Researcher: How does a small helical binder hold on to a site made mostly of loops, where negatively charged aspartates lie among aromatic rings and exposed backbone? That is the problem posed by this DUF4377 domain-containing protein from Sphingobacterium.

The target sequence is: MKRLLLAALIGTAALVSFSSCKKEYVTNYLPGVTFNTKVVSSSWGVDKTGYSFSNELDFPELDAKYFDYGHVGVAVSFDNDPNYFINIPSAIGPYNYRVEYKIGKVYLYADYVGSDNKPVRPDNMLVKVTLTDADNGGN

The starting minibinder, 70 residues long, is: QDIEELLRRFRRPLLHYRDGAVERDFREIREAGNGREETLQQLRRFLARHREFFRQNYPRFRELIEEIEQ

Backbone model:
């Protein structure tokens, strides 16, 4: 009795594993795409307060598919260091960095919060923008 | 080459602080693009100029400061 129950359980688990071992989905899957660009300090716009800096980046690859169902990731690096990136939004040095986006555009913002109250444009940086797909979670 | 990596190593912990004067003074040293010995002298003056900041934060910068002040 116990051996038959154990064997049936093992056999059932094996069949379930084989049956559910996956339908192989053959999908044409675009992997994420990454773009690297240099943003020089002088390229930042400044608002009327002098404390908020902005930079508009053109990304025609940021289409409706990525906008509606994907993710836009942004990281920055300083000192031309390709081995050290910081994901934003984040507080980095005397700035709070923010990211906004719409179809075709990524907007970077840097709000100066340095304790000396002497705002300047952000330093030269490398900006890495990654667009990744995701399935529509539905409902 | 060697000095550029020192500057990168020094910059990384600085990015955790919101001190604008420290950040601007460090940016000026990096942008000067001087050779190794001049850059080390600039870093020593920078450490002296911001002595209280580096005193308060010495454990985070200890190895870098010791390397520069040798």
């Amino acid at each position: 009795m116990k051996r038959l129950l154990l064997a049936a359980l093992i056999g059932t688990a094996a069949l379930v594993s084989f049956s559910s071992c996956k339908k192989e989905y053959v999908t044409n899957y675009l992997p994420g795409v990454t773009f690297n660009t240099k943003v020089v300090s002088s390229s930042w716009g400044v608002d009327k307060t002098g404390y908020s800096f902005s930079n508009e980046l053109d990304f025609p690859e940021l289409d409706a598919k990525y906008f509606d169902y994907g993710h836009v990731g942004v990281a920055v690096s300083f000192d031309n260091d390709p081995n050290y990136f910081i994901n934003i939004p984040s507080a980095i040095g005397p700035y709070n960095y923010r990211v906004e986006y719409k179809i075709g555009k990524v907007y970077l913002y840097a709000d100066y919060v340095g304790s000396d109250n002497k705002p300047v444009r952000p330093d030269n940086m490398l900006v890495k923008v990654t667009l990744t797909d995701a399935d529509n979670g539905g409902n | 080459q060697d000095i550029e990596e020192l500057l990168r190593r020094f910059r990384r912990p600085l990015l955790h602080y919101r001190d604008g004067a420290v950040e601007r003074d460090f940016r000026e040293i990096r942008e000067a693009g001087n050779g190794r010995e001049e850059t080390l002298q600039q870093l020593r003056r920078f450490l002296a100029r911001h002595r209280e900041f580096f005193r308060q934060n010495y454990p985070r910068f200890r190895e870098l400061i010791e390397e520069i002040e040798q």

Modeller: All structures and binding effects here are computational predictions, not experimental measurements. The starting binder meets the acidic site largely with arginines from its first two helices. Each design is compared with the parent sequence, meaning the best one so far.

Researcher: What does R12Q do in helix 1?

Modeller: It is predicted to be deleterious. Binder Arg12 forms a salt bridge with target Asp81 and rests against target Tyr84. Glutamine can hydrogen bond but has no charge, which may be why this design has no reliable placement on the target.

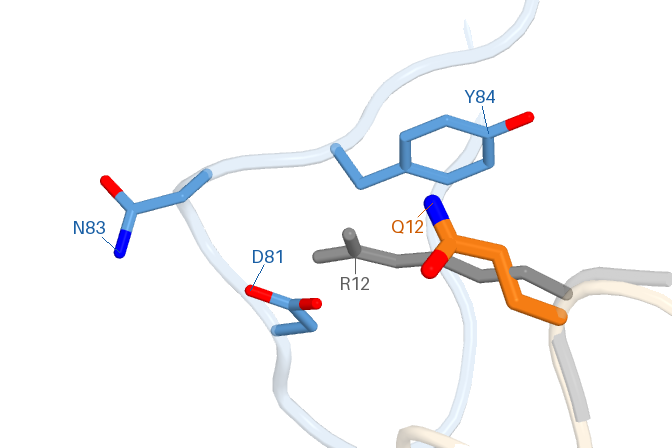
R12Q is shown near target Asp81 and Tyr84, with the old side chain gray, the new one orange and target residues blue. Only one of the repeated predictions is pictured each time, with dashes for its possible hydrogen bonds; the discussion ignores those that don't recur across predictions.

Researcher: What about R12K+R27I, with one mutation in each of those helices?

Modeller: The pair is predicted to be strongly deleterious, leaving the binding mode uncertain. Lysine keeps the charge facing target Asp81, while isoleucine cannot replace the side-chain hydrogen bond from binder Arg27 to the backbone of target Arg121. Either mutation could contribute.

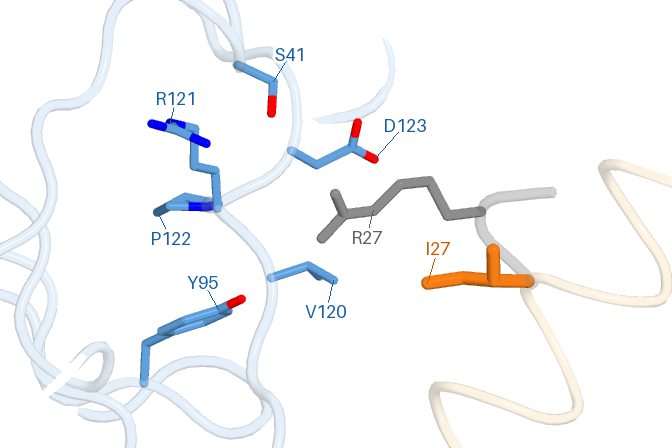
R27I is shown beside target Arg121 and Asp123.

Researcher: And R18K, in the loop between the helices?

Modeller: The prediction is strongly deleterious. Binder Arg18 lies against target Val113, and with lysine no convincing complex emerges. The charge is preserved, and that modest contact does not explain so large an effect.

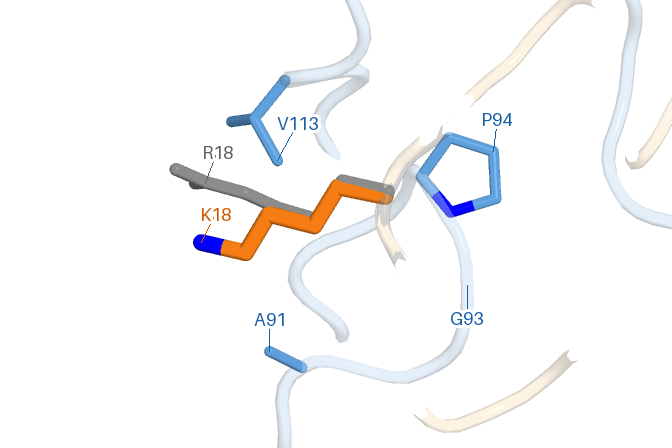
R18K appears with target Ala91, Gly93, Pro94 and Val113.

Researcher: How does A21N+R27M fare in helix 2?

Modeller: It is predicted to be strongly deleterious, with no dependable docking. Binder Ala21 only grazes target Asp116, whereas Arg27 bonds to the target backbone. Methionine's lack of a hydrogen bond donor is a plausible cause, though asparagine may also matter.

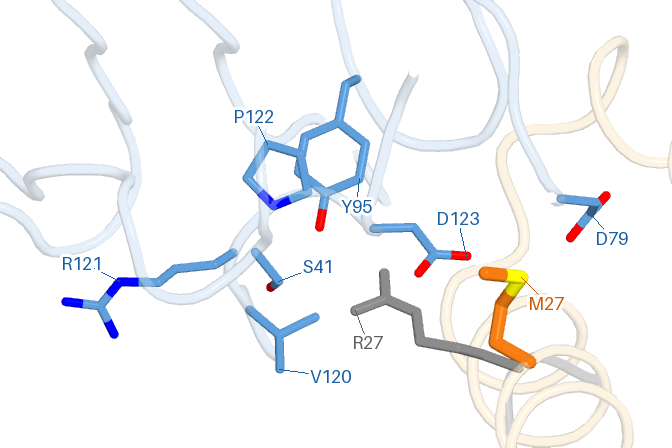
R27M is overlaid on the earlier design's pose, near target Arg121 and Asp123.

Researcher: What happens with R27L alone?

Modeller: This too is predicted to be strongly deleterious, and the binder's position becomes unclear. Binder Arg27 lies against target Asp123 as well as bonding to the backbone. All three designs with a hydrophobic replacement suffer, suggesting that this spot needs a long, positive hydrogen bond donor.

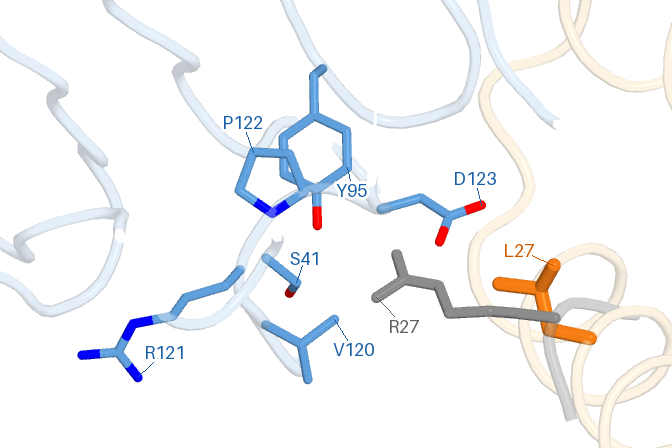
R27L is drawn with target Val120, Arg121, Pro122 and Asp123.

Researcher: What about reversing a charge in helix 1 with R11E?

Modeller: A strongly deleterious effect is predicted. Binder Arg11 makes salt bridges to target Asp79 and Asp123. Glutamate would probably repel both, consistent with the absence of a well-defined complex.

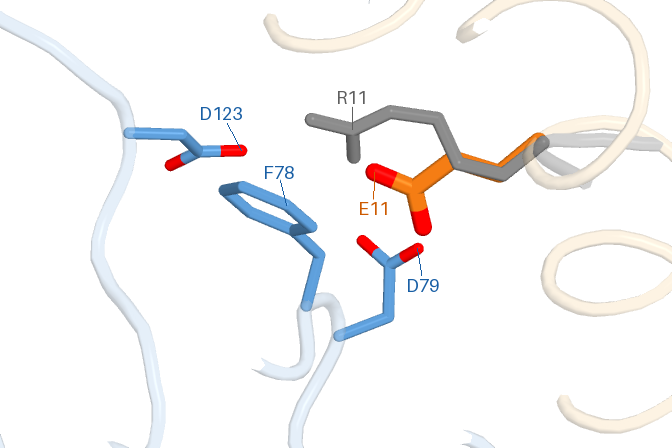
R11E is superimposed on the earlier design's pose beside target Phe78, Asp79 and Asp123.

Researcher: And E23D, in helix 2?

Modeller: That is predicted to be beneficial, and the design becomes the parent sequence. Binder Glu23 touches target Pro94 but brings its negative charge near target Asp123. The shorter aspartate keeps the proline contact without that close approach, probably easing repulsion. Elsewhere, binder Arg27 gains a hydrogen bond to target Ser41, while binder Arg8, Leu15 and Arg24 lose contacts with target Asn80, Phe78 and Val120, respectively.

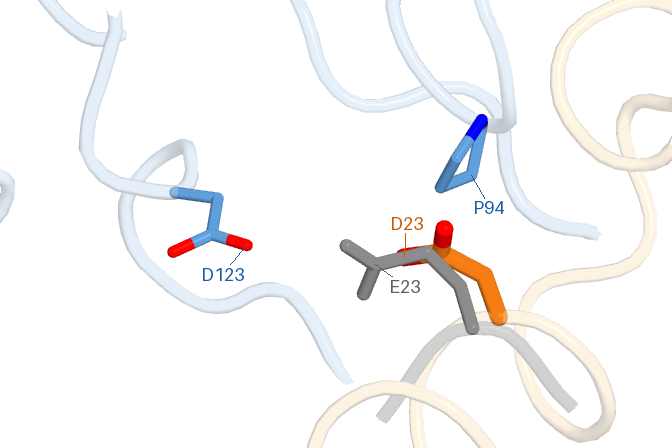
E23D is shown next to target Pro94 and Asp123.

Researcher: What comes of L15N+Y17F, in helix 1 and the following loop?

Modeller: Together they are predicted to be beneficial, and both carry forward. Like leucine, binder Asn15 sits against target Ile92 and shares a backbone hydrogen bond with target Gly93. Either ring at binder position 17 only skims the target. The gain may be indirect: binder Arg8 recovers its bond to target Asn80, binder Arg11 meets target Phe78, and binder Arg18 forms a backbone hydrogen bond with target Ser115. Neither mutation can be credited alone.

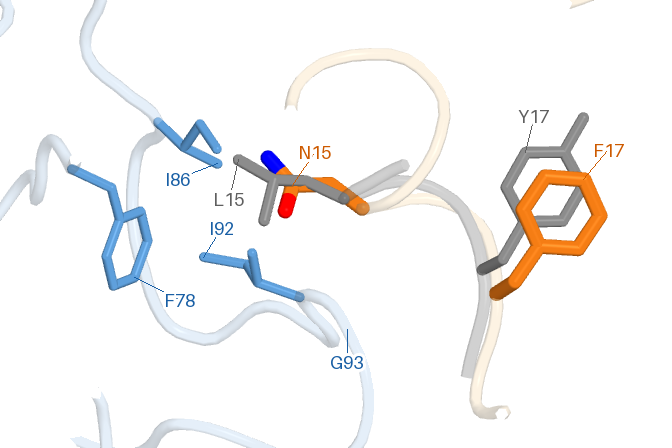
L15N+Y17F appears with target Phe78, Ile86, Ile92 and Gly93.

Researcher: How about R30M, in helix 2?

Modeller: It is predicted to be strongly deleterious. Binder Arg30 pairs with target Asp79 and Asp123, the same carboxylates that binder Arg11 engages. Methionine offers length without charge, and the lost salt bridges likely explain why the design cannot be placed reliably.

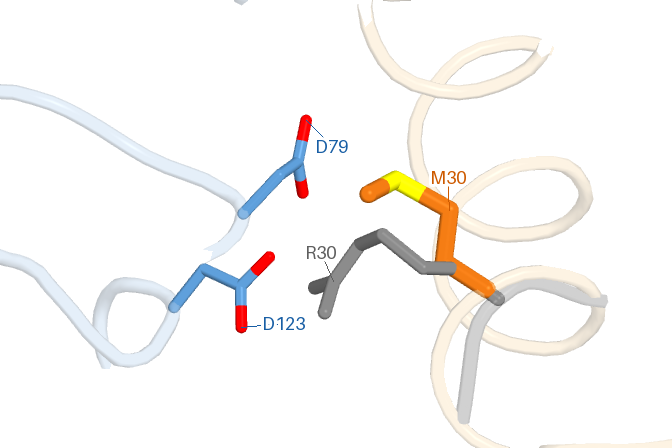
R30M is laid onto the earlier design's pose near target Asp79 and Asp123.

Researcher: What does R8M+R24M do, across helices 1 and 2?

Modeller: The predicted effect is strongly deleterious. Binder Met8 still touches target Asp81 but lacks arginine's hydrogen bonds to the backbone of target Asp79 and Asn80. Binder Met24 still touches target Val120 but loses the salt bridge to target Asp116 and the hydrogen bonds to target Tyr112 and the Lys118 backbone. Packing alone seems insufficient, although the two mutations' effects cannot be separated.

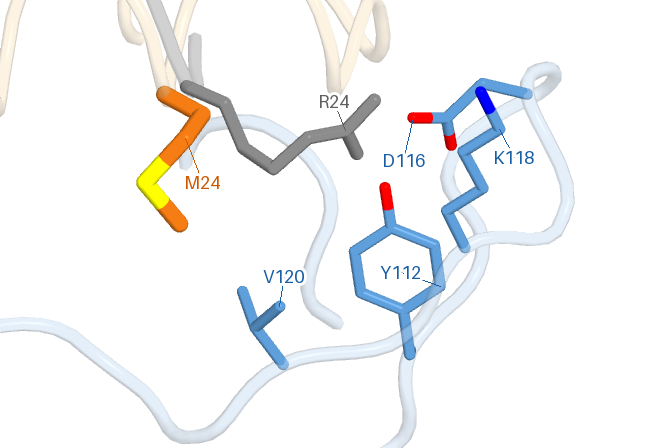
R24M is shown among target Tyr112, Asp116, Lys118 and Val120.

Researcher: And R30P?

Modeller: Proline is predicted to be strongly deleterious here, with no settled binding mode. Like methionine, it removes the charge that pairs with target Asp79 and Asp123, and it may also distort the binder's helix.

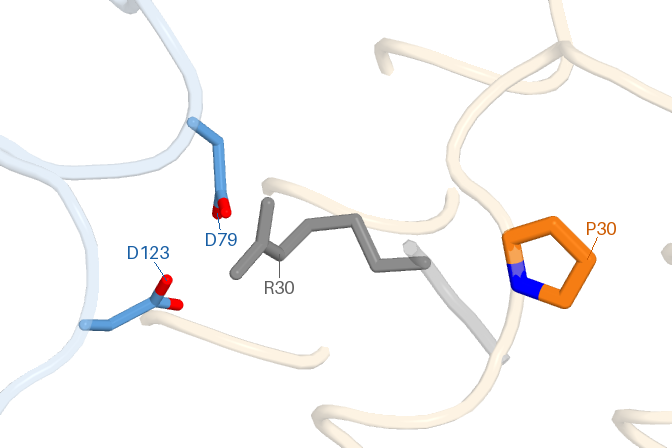
R30P is overlaid on the earlier design's pose beside target Asp79 and Asp123.

Researcher: What about F17Y+R18H in the loop?

Modeller: This design is predicted to be strongly deleterious, and its contacts are uncertain. In the parent sequence, binder Arg18 touches target Ala91 and hydrogen bonds to the backbone of target Gly93 and Ser115. Histidine may not support that arrangement, but the return to tyrosine, despite its marginal position, could contribute.

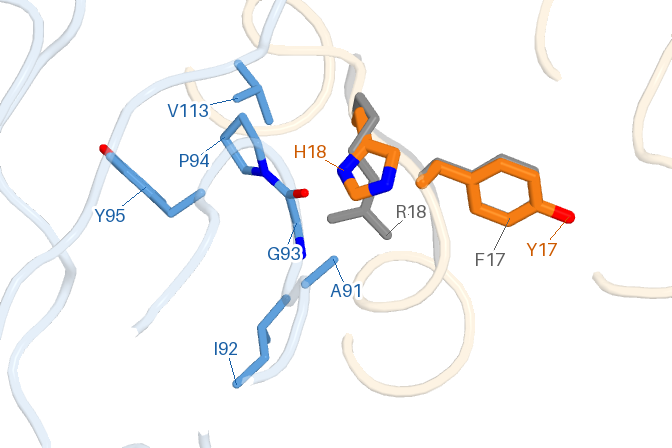
F17Y+R18H is drawn with target Ala91, Gly93, Pro94 and Val113.

Researcher: How does R8H+E31V fare, in helices 1 and 2?

Modeller: The prediction is strongly deleterious, without a trustworthy complex. Replacing binder Glu31 should relieve repulsion from target Asp123, but histidine probably cannot reach the backbone of target Asp79 and Asn80 as binder Arg8 does. The effect of E31V alone remains unknown.

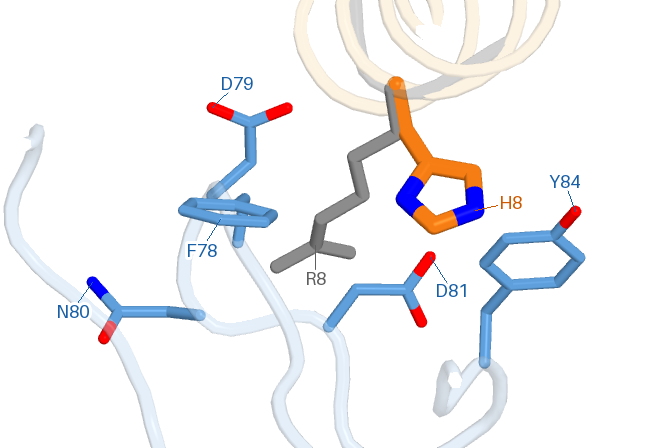
R8H is superimposed on the earlier design's pose near target Asp79, Asn80 and Asp81.

Researcher: What does D23Y do in helix 2?

Modeller: It is predicted to be beneficial and joins the parent sequence. Binder Asp23 touches target Pro94, whereas tyrosine reaches target Tyr95 as well. Broader packing and less negative charge apparently outweigh binder Arg24 losing its hydrogen bond to target Tyr112 and its contact with target Val120.

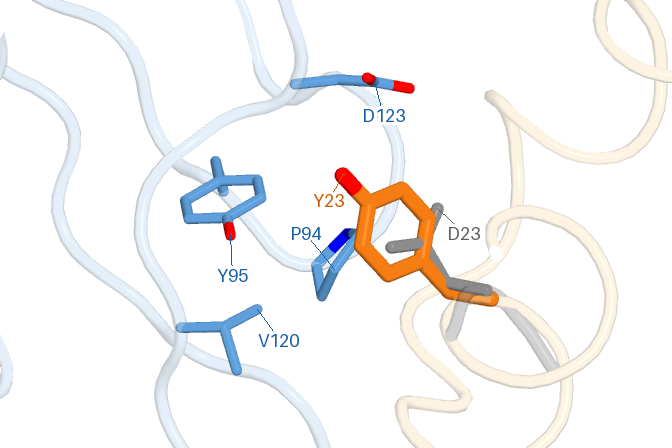
D23Y appears beside target Pro94, Tyr95, Val120 and Asp123.

Researcher: And R18H+Y23R?

Modeller: That combination is predicted to be strongly deleterious, with no clear docking. It removes the binder's ring from target Pro94 and Tyr95. It also replaces binder Arg18, which now touches target Val113 and hydrogen bonds with target Asn96 and the Ser115 backbone. Either loss could be responsible.

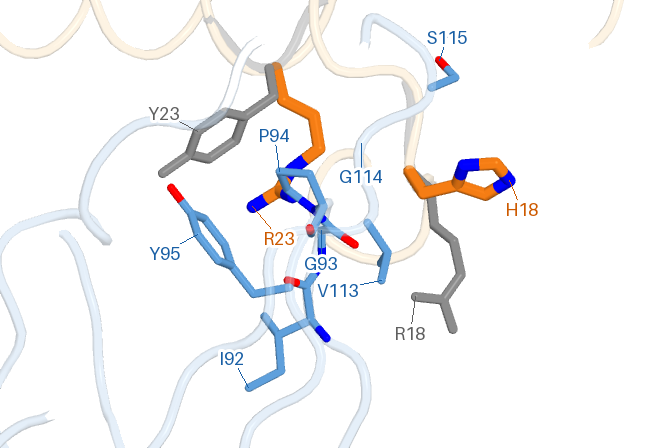
R18H+Y23R is laid onto the earlier design's pose near target Pro94, Tyr95, Val113 and Ser115.

Researcher: What about D2S+R18P, near the binder's amino terminus and in its loop?

Modeller: The pair is predicted to be beneficial, and both are kept. Binder position 2 has no persistent target contact before or after. Binder Pro18 gives up the bonds to target Asn96 and Ser115 and only brushes the nearby loops, so contacts do not explain the gain. Proline might stiffen the binder's loop, or losing an aspartate might suit the acidic site.

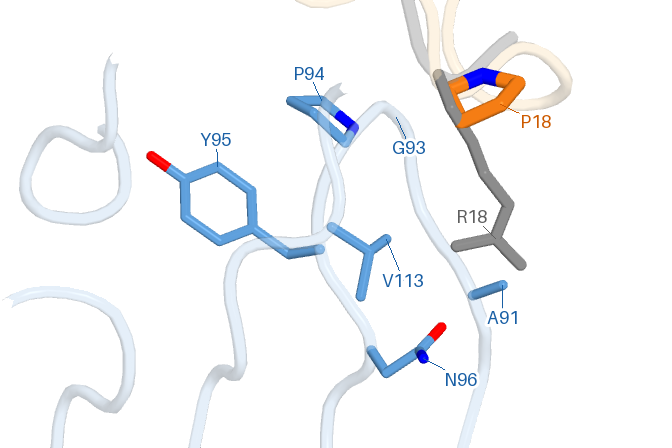
R18P is shown with target Gly93, Pro94, Asn96 and Val113.

Researcher: Which design is best overall?

Modeller: The one carrying D2S+L15N+Y17F+R18P+E23Y. Relative to the start, these mutations together are predicted to be strongly beneficial, and the interface is modelled with confidence.

Its sequence is: QSIEELLRRFRRPLNHFPDGAVYRDFREIREAGNGREETLQQLRRFLARHREFFRQNYPRFRELIEEIEQ

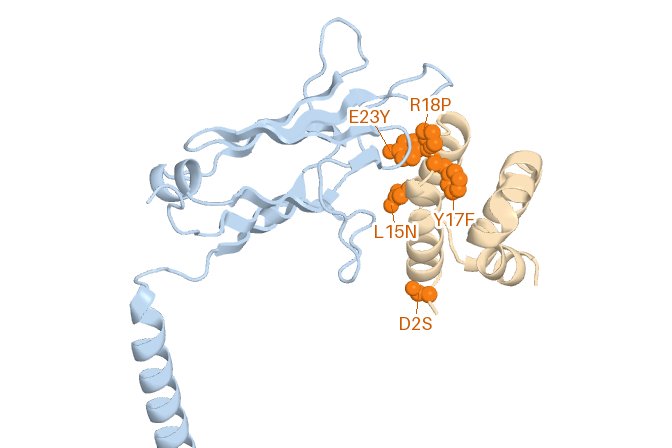
The whole final complex shows the target in pale blue and the binder in pale orange, with side chains that differ from the start as orange spheres.

Researcher: So what does this target want from a binder?

Modeller: The predictions favor arginines at binder positions 11 and 30 for target Asp79 and Asp123, at 12 for target Asp81, and at 27 for target Ser41 and the Arg121 backbone. Binder Arg8 and Arg24 also appear important, bonding to target backbone and, for Arg24, to target Asp116, though their evidence comes from paired mutations.

They also favor tyrosine at binder position 23, against target Pro94 and Tyr95. Binder Asn15, favored together with Phe17, preserves the backbone bond to target Gly93. Binder position 18 accommodates arginine or, alongside D2S, proline, while designs with lysine or histidine there fare poorly. Above all, the predictions argue against trading the helices' interface arginines for uncharged or acidic side chains.